# Side-chain chemistry at the surface of a Halomonas integrase core domain

A sheet of β-strands poses a mixed chemical problem for a binder. The site considered here, on an integrase core domain-containing protein from Halomonas, presents valine, isoleucine and aromatic side chains among threonines, an aspartate and arginines. Covering the nonpolar groups releases water favorably, but covering the polar ones is costly unless they find new partners.

Target sequence: MRPNLLWVADFTYVTTWSGFVYVAFVVDVYARCIVGWRVATSMKTALVLDALEQALGARKHRQGLIHHSDRGSQYLSTRYTERMADEGINAPVGTTGDS

Starting binder, a 73-residue miniprotein: PPPPPPNMILEAVAKLKDGRTVEVIAVPDGEDAILELYIDDPDIPIGTETVPNKLRREVAMHVFRKVIRLLNQ

Here is the predicted structure of the unmutated complex.
Amino acid sequence: MRPNLLWVADFTYVTTWSGFVYVAFVVDVYARCIVGWRVATSMKTALVLDALEQALGARKHRQGLIHHSDRGSQYLSTRYTERMADEGINAPVGTTGDS
Amino acid sequence: PPPPPPNMILEAVAKLKDGRTVEVIAVPDGEDAILELYIDDPDIPIGTETVPNKLRREVAMHVFRKVIRLLNQ
Repeated sequence: MRPNLLWVADFTYVTTWSGFVYVAFVVDVYARCIVGWRVATSMKTALVLDALEQALGARKHRQGLIHHSDRGSQYLSTRYTERMADEGINAPVGTTGDS
Repeated sequence: PPPPPPNMILEAVAKLKDGRTVEVIAVPDGEDAILELYIDDPDIPIGTETVPNKLRREVAMHVFRKVIRLLNQ
């Protein structure tokens, strides 16, 4: 168990008295660290991708890194998965029945 | 004239089970506030995020509680 072996993306929202605020986190599971986070008042931004970019900037030594997203994989754009591939990050794709 | 001292607001602070301190700091800036999240380094925030100032405490508390939940597992 060491840093940069497993990252998990997490997407959440805050109900406020004046609307919703959206929050994305990227967590290094074994280091128990937040390696990226972003806040937005609109779903127009690539919130989860921005959190990933912060994490990539913060953690340059990523050999063997595995990235997982919970039920929020629908928030992971093609751009997100391509960005991970550019950095050599292993991401479970969750394919079933087609392989 | 010299700028006033930064108006830093400690929105939340607690220790994790492993002894680390999580702090959420807000710096109001007009209609917005900048939230800073400190966990591992007291001098270097994980990052900063801009939120509407009138929502700063609510967002800070939500972020704080979520971070505690994520990191105390």

Every structure and binding outcome described here is a computational prediction, and none comes from an assay. The binder lays its helix across the target's strands, with its own strands making contacts alongside. Each candidate is made from, and compared with, the best design so far, called the template. All mutations are in the binder.

## The edges of the site

With Arg20 to Tyr, Asp40 to Ala and Glu58 to Gly, predicted binding weakens. In the template, Arg20 hydrogen-bonds to the backbone of target Arg32, Asp40 grazes target Cys33, and Glu58 rests on target Thr16. The candidate has no reliable bound arrangement. Losing the hydrogen bond or loosening the helix with glycine could each contribute.

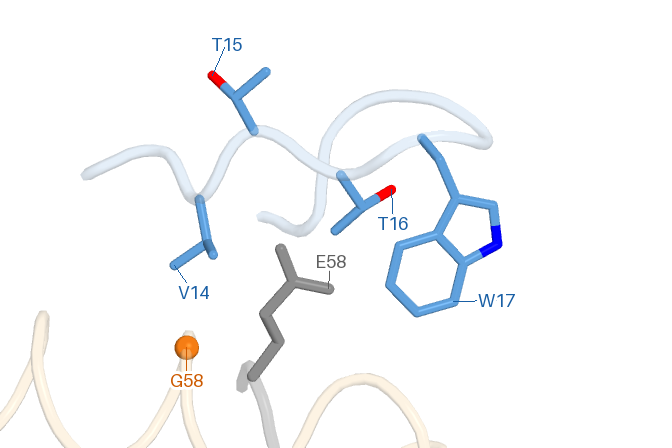
Binder Glu58 to Gly near target Val14, Thr15, Thr16 and Trp17, with the old side chain in gray, the new one in orange and target residues in blue. These views use one predicted model apiece and draw its polar contacts as dashes; the text goes by what most predictions agree on, which may be fewer bonds.

The predicted consequence of Arg20 to Ala with Lys54 to Gln is weakened binding. Alanine cannot make the side-chain hydrogen bond to target Arg32, and glutamine replaces a helix lysine that lies against target Trp17, where a cation may be welcome. The complex is again uncertain, and the two effects cannot be separated.

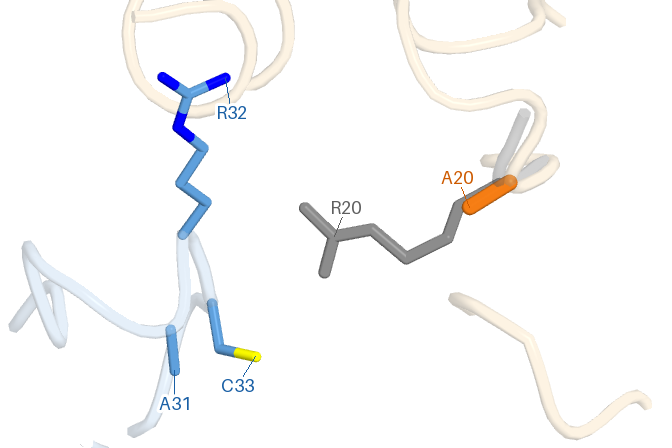
Binder Arg20 to Ala near target Ala31, Arg32 and Cys33, with the variant overlaid on the template's pose.

## The helix and the target's sheet

In silico, the Leu70 to Tyr candidate's affinity improves greatly over the template. Near the end of the helix, leucine touches target Phe25 and Val27. Tyrosine keeps both, reaches target Ile34, and lies against target Asp10, to which it hydrogen-bonds. A ring tipped with a hydroxyl seems well suited to this border between nonpolar surface and charge. The gain comes even though binder Lys66 gives up its salt bridge to Asp10 while gaining contact with target Thr12. This candidate becomes the template.

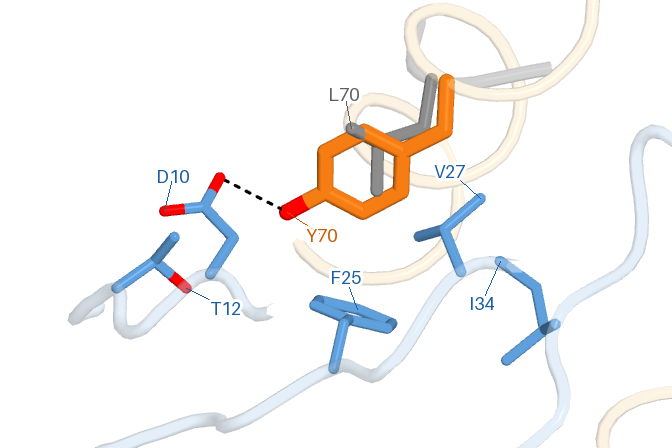
Binder Leu70 to Tyr among target Asp10, Thr12, Phe25, Val27 and Ile34.

The effect of Lys54 to Arg on predicted binding is neutral. Arginine lies against target Trp17 as lysine does, suggesting that either long cation serves beside this ring. The template keeps lysine.

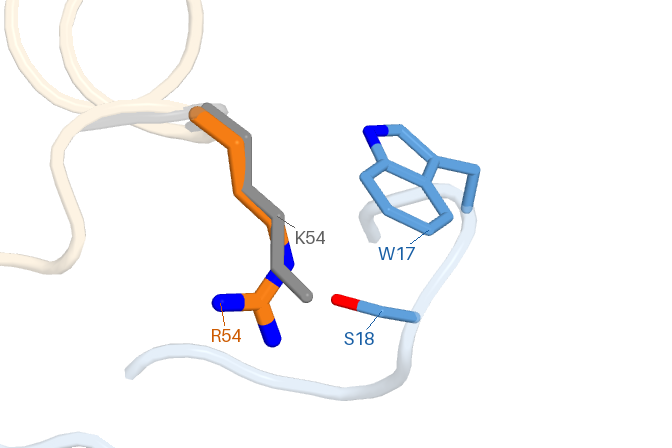
Binder Lys54 to Arg beside target Trp17 and Ser18.

For this binder, Val63 to Ile is predicted to hinder binding severely. Valine sits in the middle of the helix face, against target Val23, Phe25 and Trp37. Isoleucine adds only one carbon, yet no dependable complex emerges, so the space is probably already full.

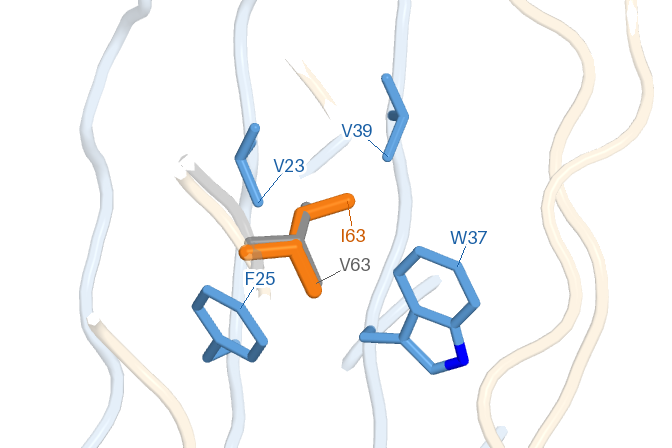
Binder Val63 to Ile among target Val23, Phe25, Trp37 and Val39.

Following Lys66 to Met, the target is expected to be bound far worse than by the template. Lysine lies across target Thr12 and Phe25, while the methionine candidate cannot be placed with confidence. Methionine offers a similar chain without the polar tip, which may matter this close to target Thr12 and Asp10.

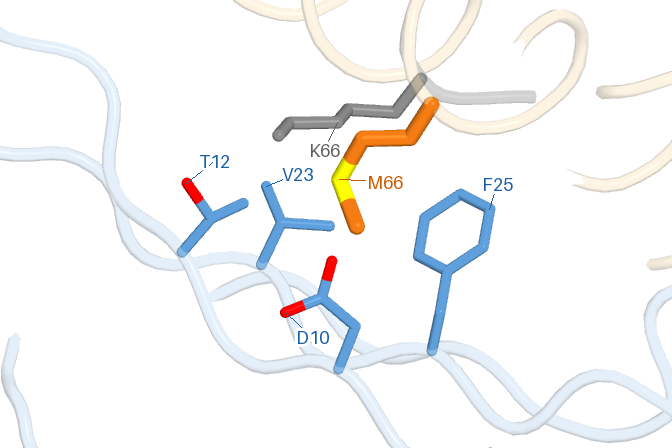
Binder Lys66 to Met near target Asp10, Thr12, Val23 and Phe25.

## The binder's strands and the adjoining helix face

With Arg20 to Leu, Pro52 to Arg and Glu58 to Asp, modelled binding weakens sharply. Leucine cannot hydrogen-bond to the backbone of target Arg32, a flexible charge replaces the proline resting on target Thr41, and the acid over target Thr16 becomes shorter and less suited to a helix. With no trustworthy structure, the loss cannot be assigned to any one mutation.

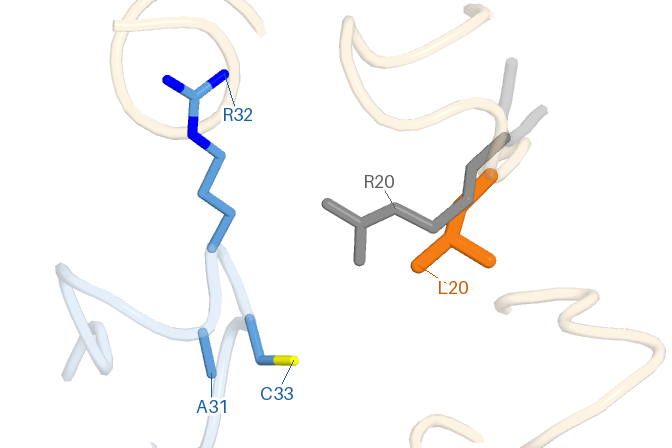
Binder Arg20 to Leu near target Ala31, Arg32 and Cys33, superimposed on the template's pose.

The computed consequence of Leu37 to Phe is greatly weakened binding. This strand leucine nestles against the target's Trp37. Although phenylalanine is also hydrophobic, the candidate finds no convincing fit, perhaps because a larger, rigid ring crowds the tryptophan.

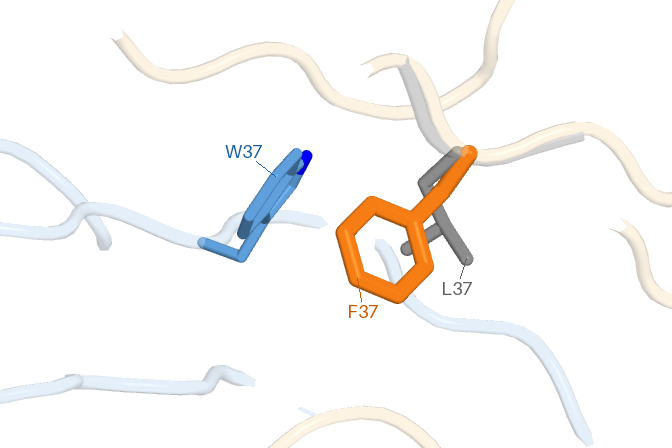
Binder Leu37 to Phe beside target Trp37, with the variant placed on the template's pose.

In silico, the His62 to Leu candidate's affinity falls far below the template's. Histidine, on the helix, hydrogen-bonds to target Thr12 and touches target Val14. Leucine contacts both, and target Val23 too, but cannot form the bond. Binder Lys66 regains its salt bridge to target Asp10, while binder Tyr70 slips off target Phe25 and Ile34. Added nonpolar contact apparently cannot repay an unpartnered threonine hydroxyl and a poorly seated tyrosine.

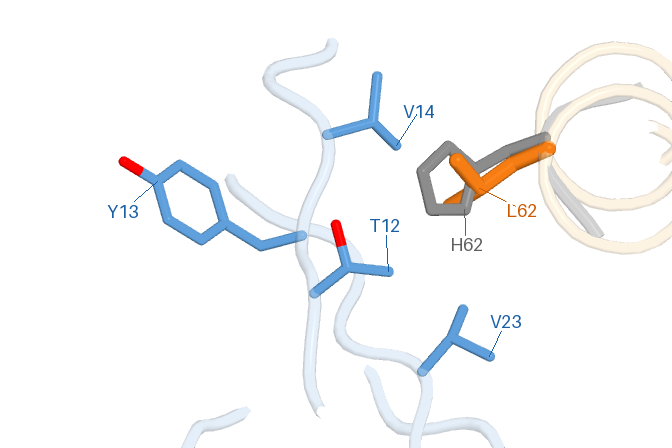
Binder His62 to Leu among target Thr12, Tyr13, Val14 and Val23.

## The helix along the target's threonines

The combined effect of Lys54 to Arg, Glu58 to Leu and Lys66 to His on predicted binding is positive. Arg54 now hydrogen-bonds to target Ser18. Leu58 covers target Val14 as well as Thr16, putting hydrocarbon where there was a charge. His66 keeps the contacts with target Thr12 and Phe25 and adds a hydrogen bond to the threonine, which methionine could not readily supply. Because Arg54 alone is neutral, the other two mutations are likelier sources of the gain, though neither is isolated. All three enter the template.

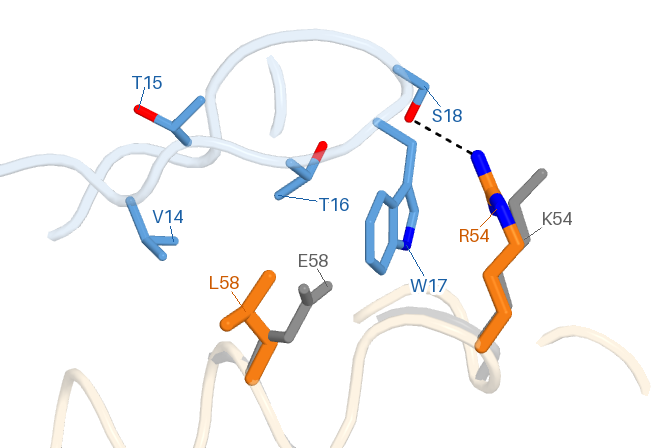
Binder Glu58 to Leu and Lys54 to Arg along target Val14, Thr15, Thr16, Trp17 and Ser18.

For this binder, Leu55 to Phe with Arg57 to Gly is predicted to be binding-neutral. Phenylalanine extends the contact at position 55 from target Thr16 to Trp17, but binder Leu58 loses touch with target Val14, so one contact may simply offset another. Position 57 has no lasting contact with the target in either form. The pair is not carried forward.

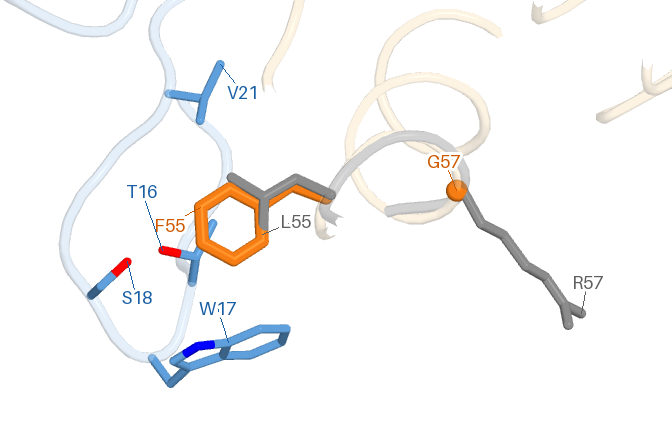
Binder Leu55 to Phe and Arg57 to Gly, shown with target Thr16, Trp17, Ser18 and Val21.

Following Asp40 to Val, Leu55 to Phe and Arg57 to Gly, the target is expected to be bound much worse than by the template. No reliable complex is found. Since the two helix mutations are neutral as a pair, Val40 is implicated, at least in their company. The loop aspartate only brushes target Cys33, so its contacts do not explain the loss; it may instead help shape the binder's loop.

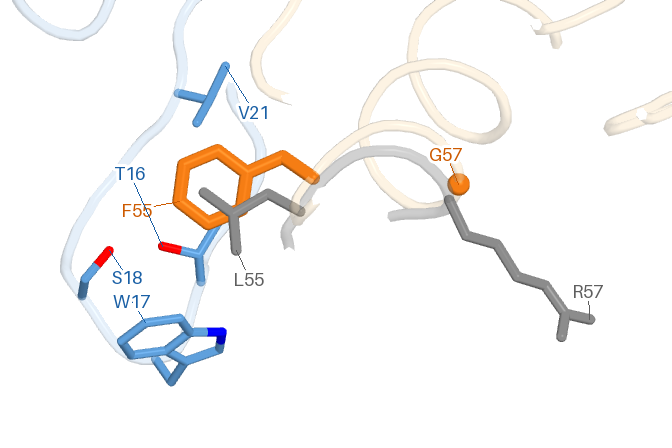
The Leu55 to Phe and Arg57 to Gly mutations of this candidate, with target Thr16, Trp17, Ser18 and Val21.

## Around the target's Arg32 and Ile34

With Ile46 to Ala, predicted binding drops steeply. This strand isoleucine presses on target Ile34, and its backbone hydrogen-bonds to target Trp37. Alanine could in principle keep a backbone bond, so the absence of a credible complex more likely reflects the missing hydrophobic bulk.

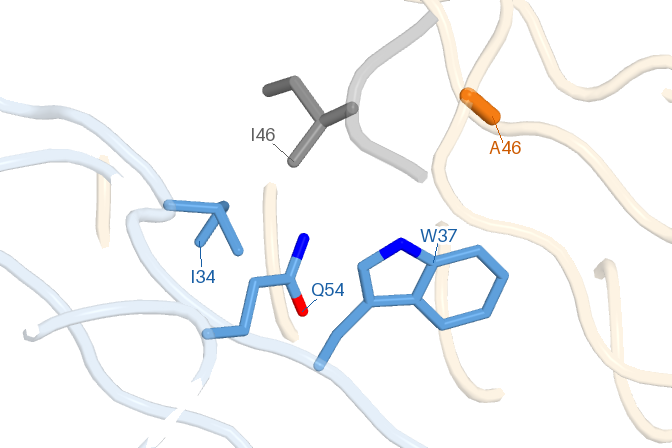
Binder Ile46 to Ala near target Ile34, Trp37 and Gln54, overlaid on the template's pose.

The modelled consequence of Pro5 to Glu with Asp18 to Glu is strengthened binding. Position 5 makes no persistent contact before or after. In the loop at position 18, aspartate hardly reaches target Arg32, whereas glutamate, one methylene longer, forms a salt bridge with it. Binder Arg20 also settles against Arg32, and the acid may ease the repulsion between them. The salt bridge is the plausible cause, although it is not tested alone. Both mutations join the template.

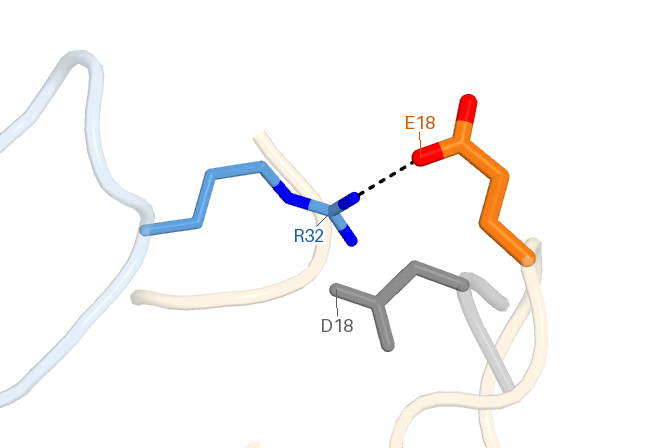
Binder Asp18 to Glu beside target Arg32.

In silico, the affinity of the candidate combining Leu37 to Ala, Leu58 to Phe and Leu71 to Gln declines steeply relative to the template. Ala37 removes bulk from against target Ile34 and Trp37, Phe58 enlarges the side chain over target Thr16 and Trp17, and Gln71 puts a polar amide where leucine covers target Arg32 and Ile34. The bound structure is unresolved. Stripping hydrophobic cover from both contacts with Ile34 is one possible reason.

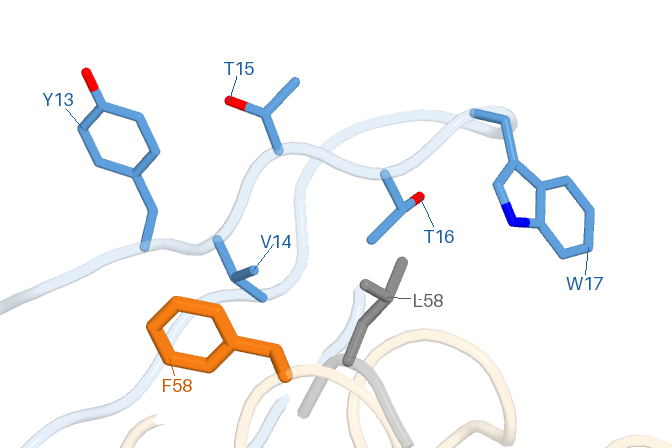
Binder Leu58 to Phe near target Tyr13, Val14, Thr15, Thr16 and Trp17, superimposed on the template's pose.

The effect of Gly47 to Val with Tyr70 to Met on predicted binding is strongly negative. Valine adds a branched side chain where a strand glycine skims target Trp37. Methionine lacks both the hydroxyl that bonds to target Asp10 and the ring that spans target Phe25, Val27 and Ile34. Either change could explain why no confident arrangement appears.

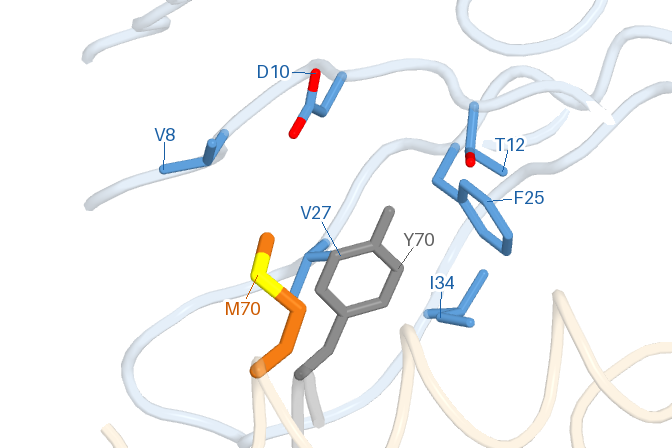
Binder Tyr70 to Met among target Val8, Asp10, Thr12, Phe25, Val27 and Ile34.

For this binder, Val13 to Pro, Ile46 to Val and Tyr70 to Leu together are expected to hinder binding greatly. Val46 still touches target Ile34. Leu70 contacts target Asp10 and Phe25 but loses Val27, Ile34 and the hydrogen bond, and binder His66 bonds to Asp10 instead. This agrees with the earlier advantage of tyrosine over leucine, though Pro13, away from the interface, could also distort its strand.

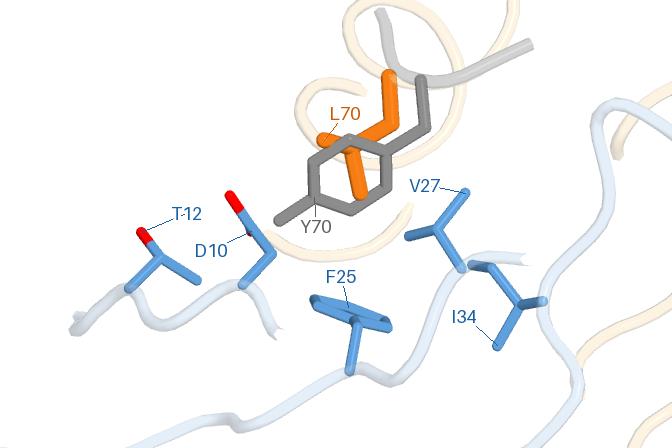
Binder Tyr70 to Leu among target Asp10, Thr12, Phe25, Val27 and Ile34.

Following Arg20 to Lys, the target is predicted to be bound far worse than by the template. Arginine lies along target Arg32 and hydrogen-bonds to its backbone. With lysine, the binder docks differently, and the residue only grazes target Val39 and Ala40. Because the charge is unchanged, arginine's flat, hydrogen-bonding guanidinium group seems to be what matters, consistent with the losses in every other candidate that replaces it.

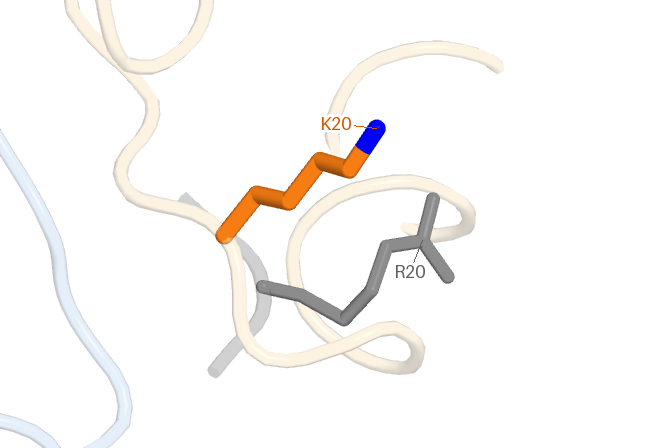
Binder Arg20 to Lys, with the template laid onto the new pose and no target residue near enough to draw.

## What the target asks of a binder

The best design carries Pro5 to Glu, Asp18 to Glu, Lys54 to Arg, Glu58 to Leu, Lys66 to His and Leu70 to Tyr. Its interface is confidently modelled, and it is predicted to bind far better than the starting binder.

Final sequence: PPPPEPNMILEAVAKLKEGRTVEVIAVPDGEDAILELYIDDPDIPIGTETVPNRLRRLVAMHVFRHVIRYLNQ

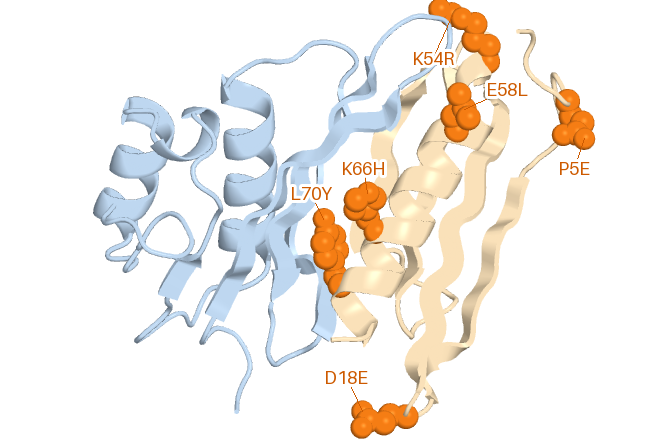
The final complex, with the target in pale blue, the binder in pale orange and side chains that differ from the start as orange spheres.

The predictions favor closely fitted aliphatic side chains over the target's Val23, Phe25, Ile34 and Trp37, supplied by binder Leu37, Ile46 and Val63, with Val67 and Leu71 alongside. Where that surface turns polar, they favor rings that can hydrogen-bond: Tyr70 toward target Asp10, and His62 and His66 beside target Thr12. At target Arg32 they favor Arg20 for the backbone and, less certainly, Glu18 for the charge. Binder Glu49 pairs with target Arg38 and binder Arg69 with Asp10 in the final model, but neither is varied. The target's Thr16 and Trp17 loop appears more permissive, accepting lysine or arginine at binder position 54 and leucine at 58.

The predictions argue against enlarging Leu37 or Val63, trimming Ile46 to alanine, placing purely nonpolar side chains at 62, 66 or 70, replacing Asp40 with valine, or treating lysine as a substitute for Arg20.